Client: The surface the binder covers is a mostly greasy patch on Aldoketomutase from Pseudomonadota, also known as glyoxalase I, an enzyme that helps clear toxic methylglyoxal. The patch runs from an exposed strand, across a loop, to a proline-rich stretch near the chain's end. The sequence shown may be one domain of the protein.
Target sequence: MSIRIAHANYRIREVQPTVDFWRQLGLEVVGNLQIADGYCLLYLGASGDDQTTIELAYRETPGESYDFSPGAGHIALAVGNLDELVGKLESNGVPVSIAPFNPVPGNSLRVAFVIDPNGMKVELIEGTFPTPRDPLPDMLR
Starting minibinder, 71 residues: RLPRPGFVVREVNVPNARGEIVPVEVEVPEGQEPPAALPLPDLDDDDAYHFVFFDKDNRSSVVRIDLADLQ

Predicted structure:
């Protein structure tokens, strides 16, 4: 599998105005992960495309230290051979903030995080993550 | 410790504050389809990890693990 961009993630203050902005650029809501009451990840994709998305992180009541700056987000890549890629990056001096692991044993999903020269968090995903289909939050109506 | 009725205990792996992968036991609903690939949306929450299990319709069940509870 060739490397592709899986998603770009950032934190948002208000759901409807942000979704309205992206709709003007041709993106639509393609998924939702309702993490908890008042906390969700919304996925936006070009018409019918849920493979490369923008992942909007919304918290209704963020803590005092919740950082809305662009640097608090991350970019995720889908990769074919996580151990080989991370090993190569590490040998070249790339910081590995989270080494490759299986979050759920017996599952094919494997994840790692690396840091680019600017401090940008880069998530590396091997395996399949289906687009979440939770009911949309009420504020989108 | 006994899980609630309708739940089972699963072991999940999470990075602690030092970046070390540690196992944690979590209660999850019985009968959830495995896997549910679990994203790690925890980079959007400085205080906790969230693990996600999906049913056949990609509807989620979420388990929160507070970083304060990790070694």
What holds the two together at the outset?

Consultant: Mostly strands of the binder. Val62 and His50 pack on the target's Ile35, and Val52 on its Leu33. Pro15 and Ile21 lean on the target's Phe101, and Phe51 and Asn13 on its Pro103. At the proline-rich end, Phe54 packs on Phe129, Pro130 and Pro132, while Asn58, Arg59 and Ser60 hydrogen-bond around Arg133 and Asp134. No laboratory affinity measurements support anything said here: the structures and the binding outcomes are both computed.

Client: Take the first mutant, with two changes: phenylalanine 51 to tyrosine and valine 62 to isoleucine. What is the expected binding outcome?

Consultant: Probably much diminished binding, so the parent sequence stands. Phe51 packs on the target's Pro103 and Val62 on its Ile35. The model doesn't place either new side chain reliably, so the contacts can't say why, or which change matters more.

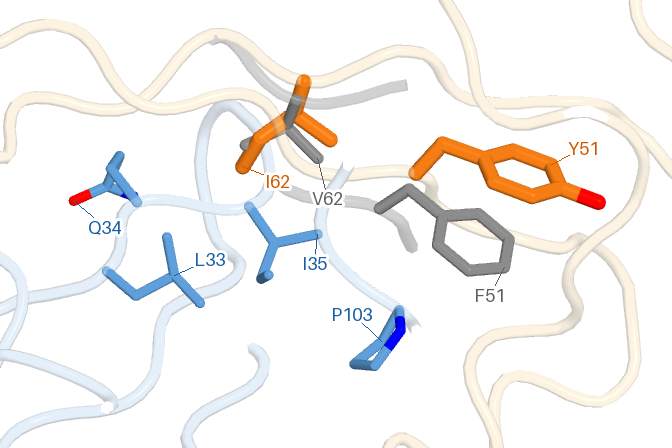
Close-up of phenylalanine 51 to tyrosine and valine 62 to isoleucine, with old side chains gray, new ones orange, and the target's Leu33, Gln34, Ile35 and Pro103 blue. Here and below, any dashes link polar atoms that lie close in one sampled model; the text counts only contacts that most of the models share.

Client: Now valine 62 to leucine alone. How would you characterise its effect on binding?

Consultant: Unfavourable: predicted binding suffers, though less drastically, and the parent sequence is kept. Val62 sits in strand 5 against the target's Ile35. Leucine is just as greasy but larger, so a tight fit at this spot may be the issue. That is only an inference, since the new side chain's position is uncertain.

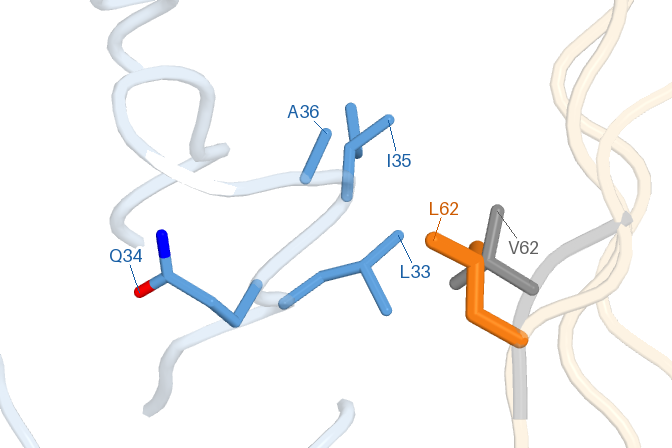
Close-up of valine 62 to leucine, with the target's Leu33, Gln34, Ile35 and Ala36.

Client: Next, proline 39 to isoleucine together with leucine 43 to phenylalanine. Does this mutant retain less affinity than the parent sequence?

Consultant: No, it is predicted to hold more, and it becomes the new parent sequence. Pro39, in strand 3, has no lasting contact with the target; Ile39 packs on the target's Leu33 and Ile35, grease on grease. Leu43, in the next loop, grazes the target's Arg11 and His74, and Phe43 makes no steady contact. The binder also shifts, bringing Pro35 onto the target's Pro130 and Asp42 into salt bridges with its Arg11 and Arg59. The two changes can't be credited separately.

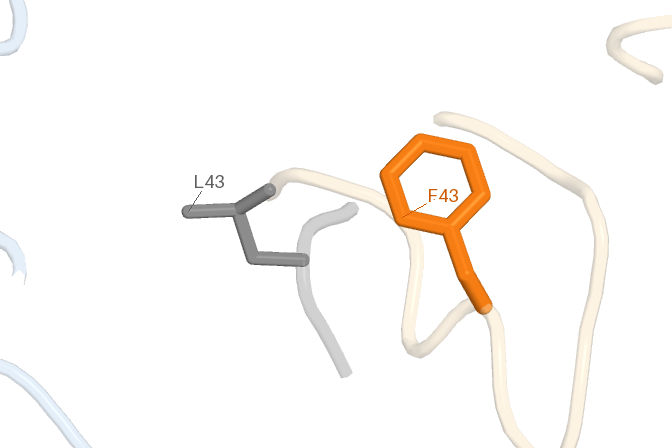
Close-up of leucine 43 to phenylalanine, the old binder laid onto the new pose, with no target residue near enough to be drawn.

Client: From that parent, aspartate 42 to tyrosine with serine 60 to alanine. Tighter, looser or the same?

Consultant: Looser, by prediction, so the parent sequence is unchanged. Tyr42 loses the salt bridges to the target's Arg11 and Arg59, as a side chain without a charge must. Ala60 keeps the backbone hydrogen bond to the target's Asp134 but loses the one made by serine's hydroxyl. Binder Asp44 picks up a salt bridge to the target's Arg59, while Asp45 gives one up. Either change could be responsible.

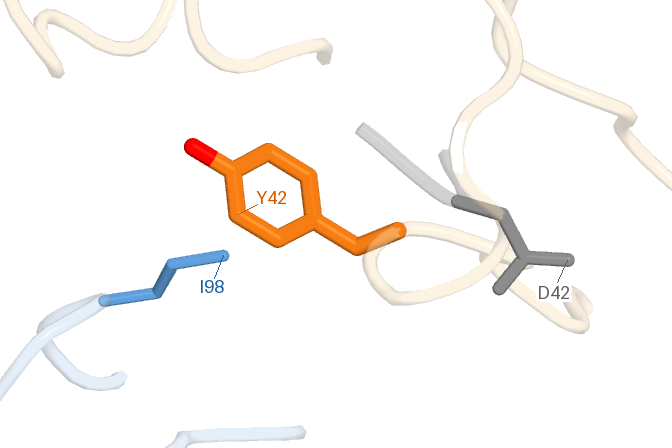
Close-up of aspartate 42 to tyrosine, the old binder laid onto the new pose, with the target's Ile98.

Client: Alanine 37 to leucine with valine 52 to arginine. Which direction does binding move?

Consultant: Downward, according to the prediction, and the parent sequence holds. This one is puzzling, because both new side chains find partners. Leu37 reaches the target's Leu33 as well as Phe129, and Arg52 gains a salt bridge to Asp134 and a hydrogen bond to the backbone of Gln34. Against that, Pro35 comes off the target's Pro130, and Asn58 loses its hydrogen bond to the backbone of Thr131. The contacts don't settle which side of the ledger weighs more.

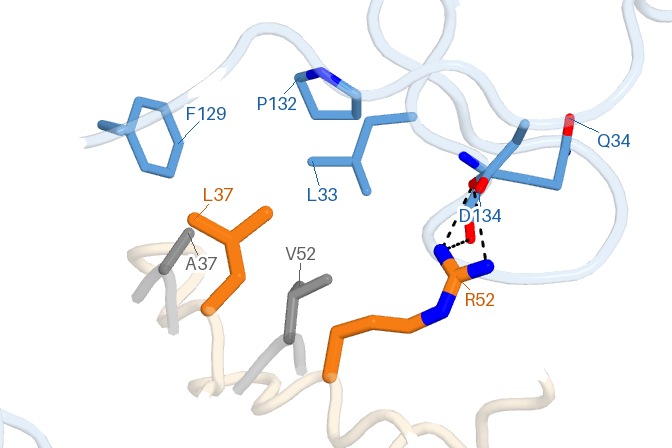
Close-up of alanine 37 to leucine and valine 52 to arginine, with the target's Leu33, Gln34, Phe129, Pro132 and Asp134.

Client: A single change now, valine 12 to alanine. What is the expected outcome?

Consultant: Probably unchanged binding, which gives no reason to replace the parent sequence. Val12, in strand 1, only brushes the target's Pro103, Val104 and Pro105; Ala12 still brushes Pro103. Neighbouring Asn13 loses its packing on Phe101. A side chain that touches so little probably has little to lose when trimmed.

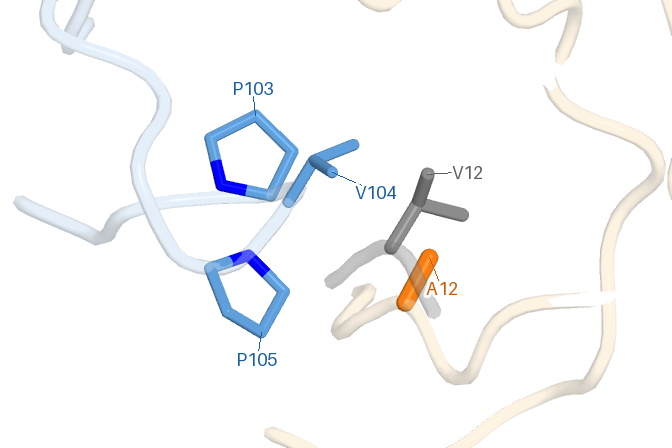
Close-up of valine 12 to alanine, with the target's Pro103, Val104 and Pro105.

Client: Isoleucine 39 to leucine with phenylalanine 54 to glutamate. How do you characterise that mutant?

Consultant: Strongly unfavourable: binding is predicted to fall a long way, and the parent sequence stays. Phe54, in strand 4, packs on the target's Leu33, Phe129, Pro130 and Pro132. Glu54 gives all of that up and sits near Asp134, where two negative charges should repel. Leu39 also loses Ile39's hold on Leu33 and Ile35, so the damage can't be assigned to one position.

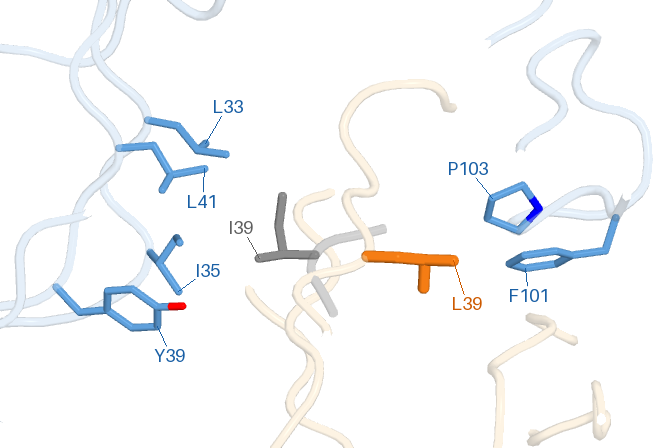
Close-up of isoleucine 39 to leucine, with the target's Leu33, Ile35, Tyr39, Leu41, Phe101 and Pro103.

Client: Alanine 37 to proline, on its own. Does it retain less affinity than the parent sequence?

Consultant: Yes, far less, by prediction, so nothing is carried forward. Ala37 packs on the target's Phe129; Pro37 packs on Pro130 instead, displacing Pro35 from it, and binder Asp45 loses its salt bridge to the target's Arg59. Proline is rigid and lacks the backbone hydrogen that strands use for pairing, so strand 3 may be disturbed.

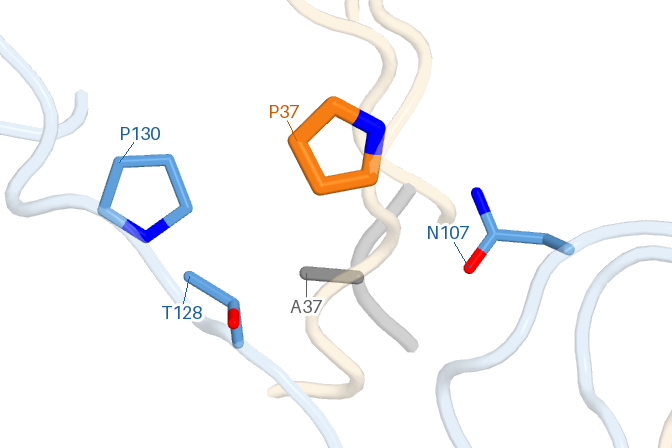
Close-up of alanine 37 to proline, the old binder laid onto the new pose, with the target's Asn107, Thr128 and Pro130.

Client: Asparagine 58 to lysine with arginine 59 to glycine. Tighter, looser or the same?

Consultant: Looser, the prediction says; keep the parent sequence. Asn58 packs on the target's Pro130 and Arg133 and hydrogen-bonds to the backbone there, and Lys58 has no steady contact. Arg59 hydrogen-bonds to the backbone of Arg133 and packs on Asp134 and Pro135, whereas Gly59, with no side chain, merely grazes Asp134. A positive lysine beside the target's Arg133 may be unwelcome, but the two losses come together.

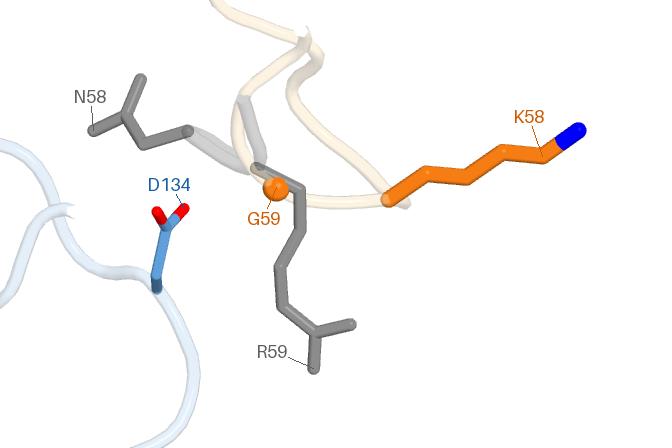
Close-up of asparagine 58 to lysine and arginine 59 to glycine, the old binder laid onto the new pose, with the target's Asp134.

Client: Valine 52 to tryptophan. Which direction does binding move?

Consultant: Sharply downward in the prediction, and the parent sequence remains. Val52, in strand 4, packs on the target's Leu33. The much bulkier tryptophan can't be placed with confidence, so crowding is a plausible explanation rather than something the contacts show.

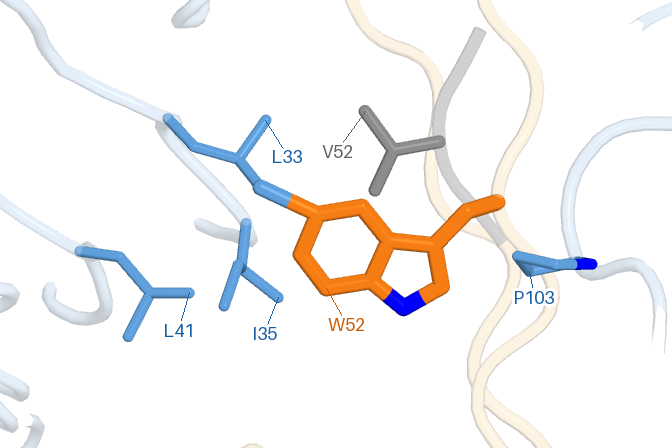
Close-up of valine 52 to tryptophan, with the target's Leu33, Ile35, Leu41 and Pro103.

Client: Aspartate 42 to serine with serine 60 to glutamate. What outcome do you expect?

Consultant: Probably much diminished binding, leaving the parent sequence in place. Ser42 has no charge with which to hold the target's Arg11 and Arg59. Glu60 replaces a serine that hydrogen-bonds to Asp134, and so puts a negative charge beside another. The pose shifts, and both Pro35 and Phe54 lose packing at the proline-rich end. The two changes remain entangled.

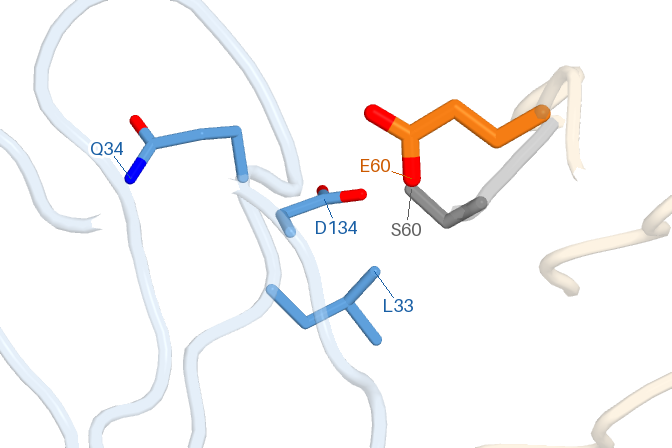
Close-up of serine 60 to glutamate, with the target's Leu33, Gln34 and Asp134.

Client: Alanine 37 to tyrosine with valine 62 to tryptophan. How would you characterise the effect?

Consultant: Very unfavourable, by prediction, and the parent sequence is retained. Tyr37 leaves the target's Phe129 for Pro103. Trp62 actually touches more than valine does, covering Ile35, Ala36 and Asp37. Yet the binder shifts, and Asn13, Pro35 and Asp44 all lose contacts. Two large side chains may be pushing it out of place, though neither can be singled out.

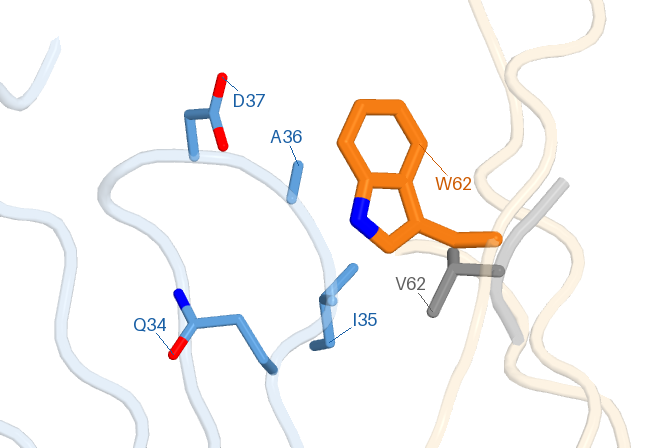
Close-up of valine 62 to tryptophan, with the target's Gln34, Ile35, Ala36 and Asp37.

Client: Aspartate 44 to isoleucine with phenylalanine 51 to lysine. Less affinity than the parent sequence?

Consultant: Yes, much less is predicted, so the parent sequence stays. Asp44 forms a salt bridge with the target's Arg11, packs on Tyr66 and hydrogen-bonds to the backbone of Asp67; isoleucine can't supply the charge. Phe51 packs on Pro103 and Val104, where lysine would bring a charge to a greasy spot. Neither new side chain is placed reliably, so the blame can't be divided.

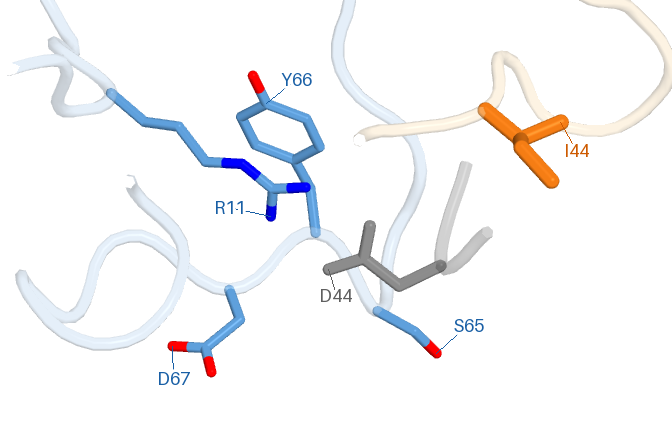
Close-up of aspartate 44 to isoleucine, the mutant laid onto the earlier design's pose, with the target's Arg11, Ser65, Tyr66 and Asp67.

Client: Glutamate 11 to aspartate with leucine 38 to glutamate. Your verdict: tighter, looser or the same?

Consultant: Looser, as predicted, with no new parent. Position 11 just skims the target's Pro105 before and after. Leu38 packs on Phe101, while Glu38 ends up against Phe129 and Pro130, a charged group among greasy ones. The pose moves too: Asp42 loses its salt bridges to the target's Arg11 and Arg59, and Asp44 comes near the like-charged Glu55. The larger contact changes involve position 38, but the pairing leaves its share unproven.

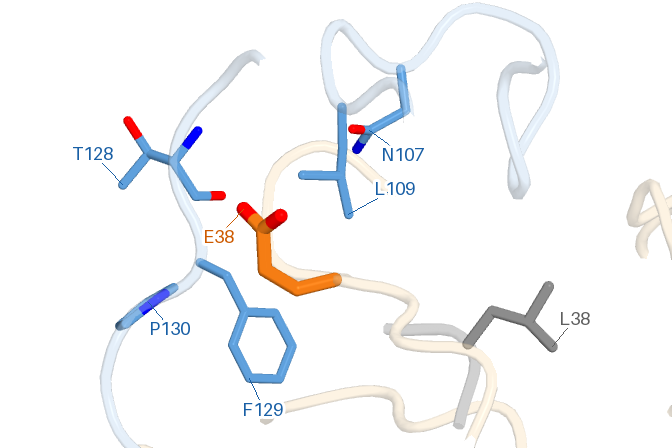
Close-up of leucine 38 to glutamate, the old binder laid onto the new pose, with the target's Asn107, Leu109, Thr128, Phe129 and Pro130.

Client: Glutamate 11 to arginine with glutamate 33 to tryptophan. Which direction?

Consultant: Upward, by prediction, and this mutant becomes the parent sequence. Glu33, in a loop, has no steady contact; Trp33 packs its broad, greasy ring system on the target's Val104. Arg11 still only skims Pro105. Phe51 and Asn58 each lose a little packing, so the gain is not free, and it belongs to the pair.

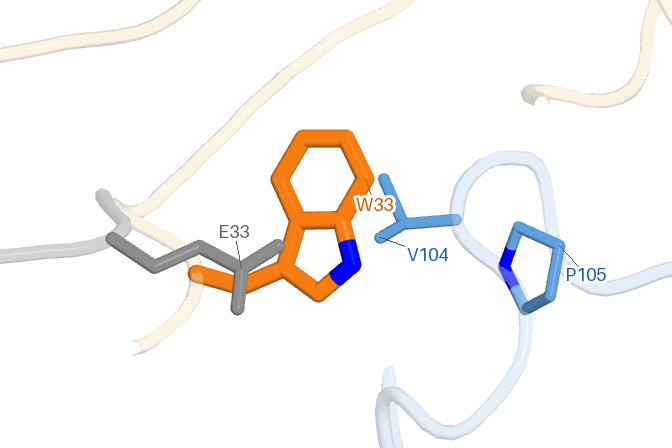
Close-up of glutamate 33 to tryptophan, with the target's Val104 and Pro105.

Client: On that new parent, alanine 37 to arginine alone. What is the expected outcome?

Consultant: Probably improved binding, so it too is carried forward as the parent sequence. Ala37 has no steady contact in this parent. Arg37 forms salt bridges with the target's Glu55 and Glu123, hydrogen-bonds to Tyr43 and packs on Phe129. A long, positive side chain suits a spot with two acids, which probably outweighs small losses at His50 and Asp44.

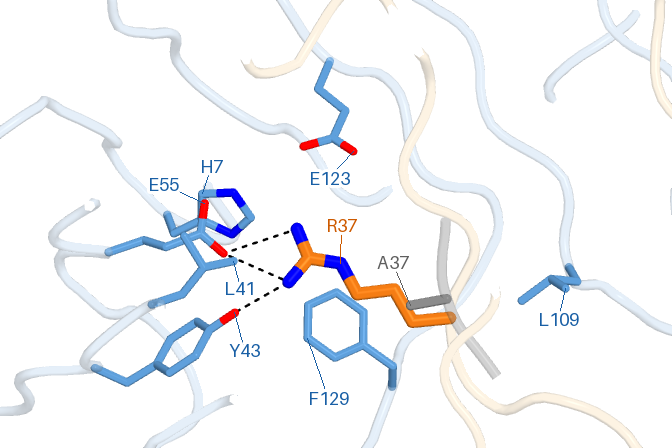
Close-up of alanine 37 to arginine, with the target's His7, Leu41, Tyr43, Glu55, Leu109, Glu123 and Phe129.

Client: Proline 41 to leucine with aspartate 42 to isoleucine. Favourable or not?

Consultant: Highly unfavourable in the prediction; the parent sequence is untouched. Pro41 moves from the target's Ile98 to Phe101 and Pro103 as leucine. Asp42 gives up hydrogen bonds to Ser97 and Lys121, and Ile42 packs on Leu33 and Leu41 instead. The pose shifts, and Arg37 loses Tyr43, Glu55 and Phe129. New greasy contacts apparently don't repay the lost polar ones, whichever change starts it.

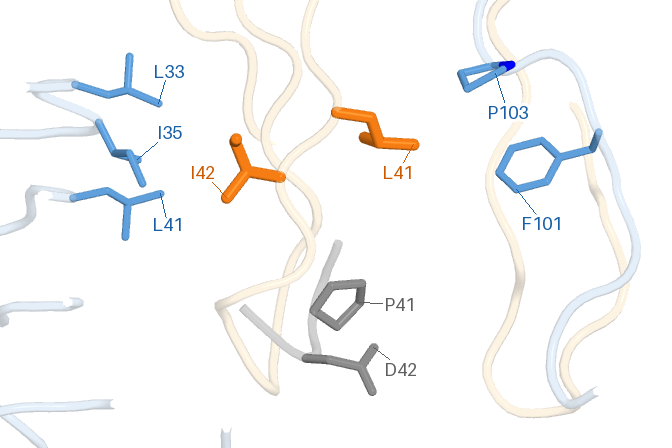
Close-up of proline 41 to leucine and aspartate 42 to isoleucine, the old binder laid onto the new pose, with the target's Leu33, Ile35, Leu41, Phe101 and Pro103.

Client: Asparagine 58 to glycine by itself. Does it retain less affinity?

Consultant: Yes, less is predicted, and the parent sequence stays. Asn58 pairs backbone to backbone with the target's Arg133 and packs on it. Gly58 only grazes Arg133 and Asp134, and Arg59 next door loses its hydrogen bond to the backbone of Arg133. Glycine's flexibility may loosen this strand edge.

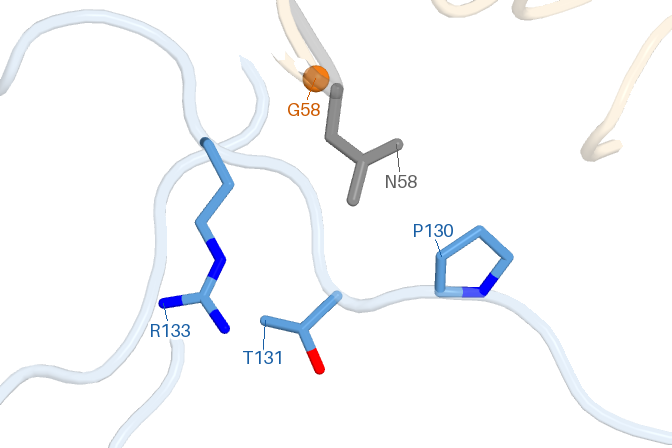
Close-up of asparagine 58 to glycine, with the target's Pro130, Thr131 and Arg133.

Client: The same glycine at 58, now with proline 41 to leucine. Tighter, looser or the same?

Consultant: Much looser, by prediction, so the parent sequence remains. The contacts with Arg133 go again, and Leu41 has no steady contact where Pro41 packs on Ile98. Leu40 also leaves Ile98. The drop is larger than with glycine 58 alone, which hints that leucine 41 adds harm.

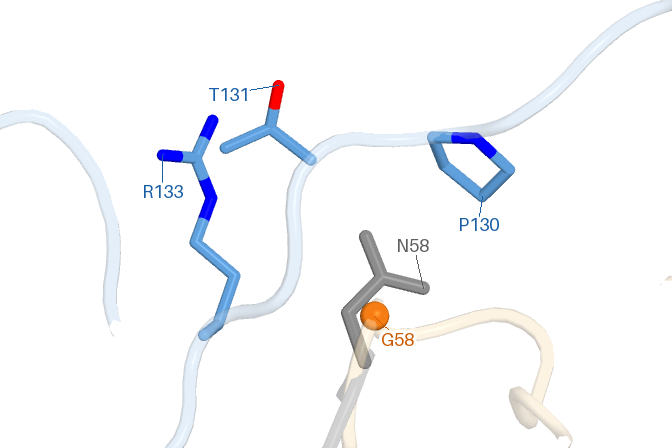
Close-up of asparagine 58 to glycine in the mutant that also carries proline 41 to leucine, with the target's Pro130, Thr131 and Arg133.

Client: Which sequence stands as the overall best?

Consultant: The parent with arginine 37, predicted to bind far better than the start. It carries isoleucine 39, phenylalanine 43, arginine 11, tryptophan 33 and arginine 37.
Final sequence: RLPRPGFVVRRVNVPNARGEIVPVEVEVPEGQWPPARLILPDFDDDDAYHFVFFDKDNRSSVVRIDLADLQ

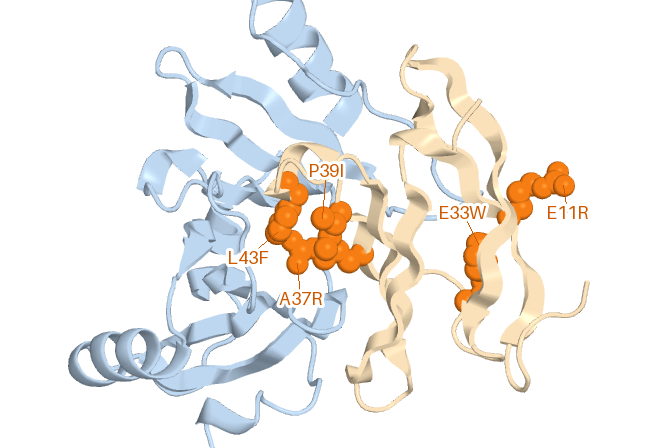
The whole final complex, target pale blue and binder pale orange, with the side chains that differ from the start as orange spheres.

Client: What, then, does this target want from a binder?

Consultant: The predictions favor a compact greasy core with charges at its rim. Valine suits positions 52 and 62, facing Leu33 and Ile35: tryptophan 52 and leucine 62 each do worse alone, and the other replacements do worse in pairs. Phenylalanine at 51 and 54 and leucine at 38 cover the target's greasy loop and proline-rich end, though they are tested only in pairs. Isoleucine 39 and tryptophan 33 add greasy contact, each arriving with a partner change.

Client: And the polar positions?

Consultant: Position 37 favors arginine, which answers Glu55 and Glu123; that is the clearest single gain, while proline there is the clearest single mistake to avoid. Aspartates at 42 and 44 suit the target's Arg11, Arg59 and nearby polar groups, again judged from pairs. Keep asparagine 58, since glycine alone weakens predicted binding, and preferably arginine 59 and serine 60 beside it. Avoid adding negative charge near Asp134, oversized side chains against Leu33 and Ile35, and leucine at 41, with the caution that some of this evidence comes from combined changes. Position 12 appears free to shrink.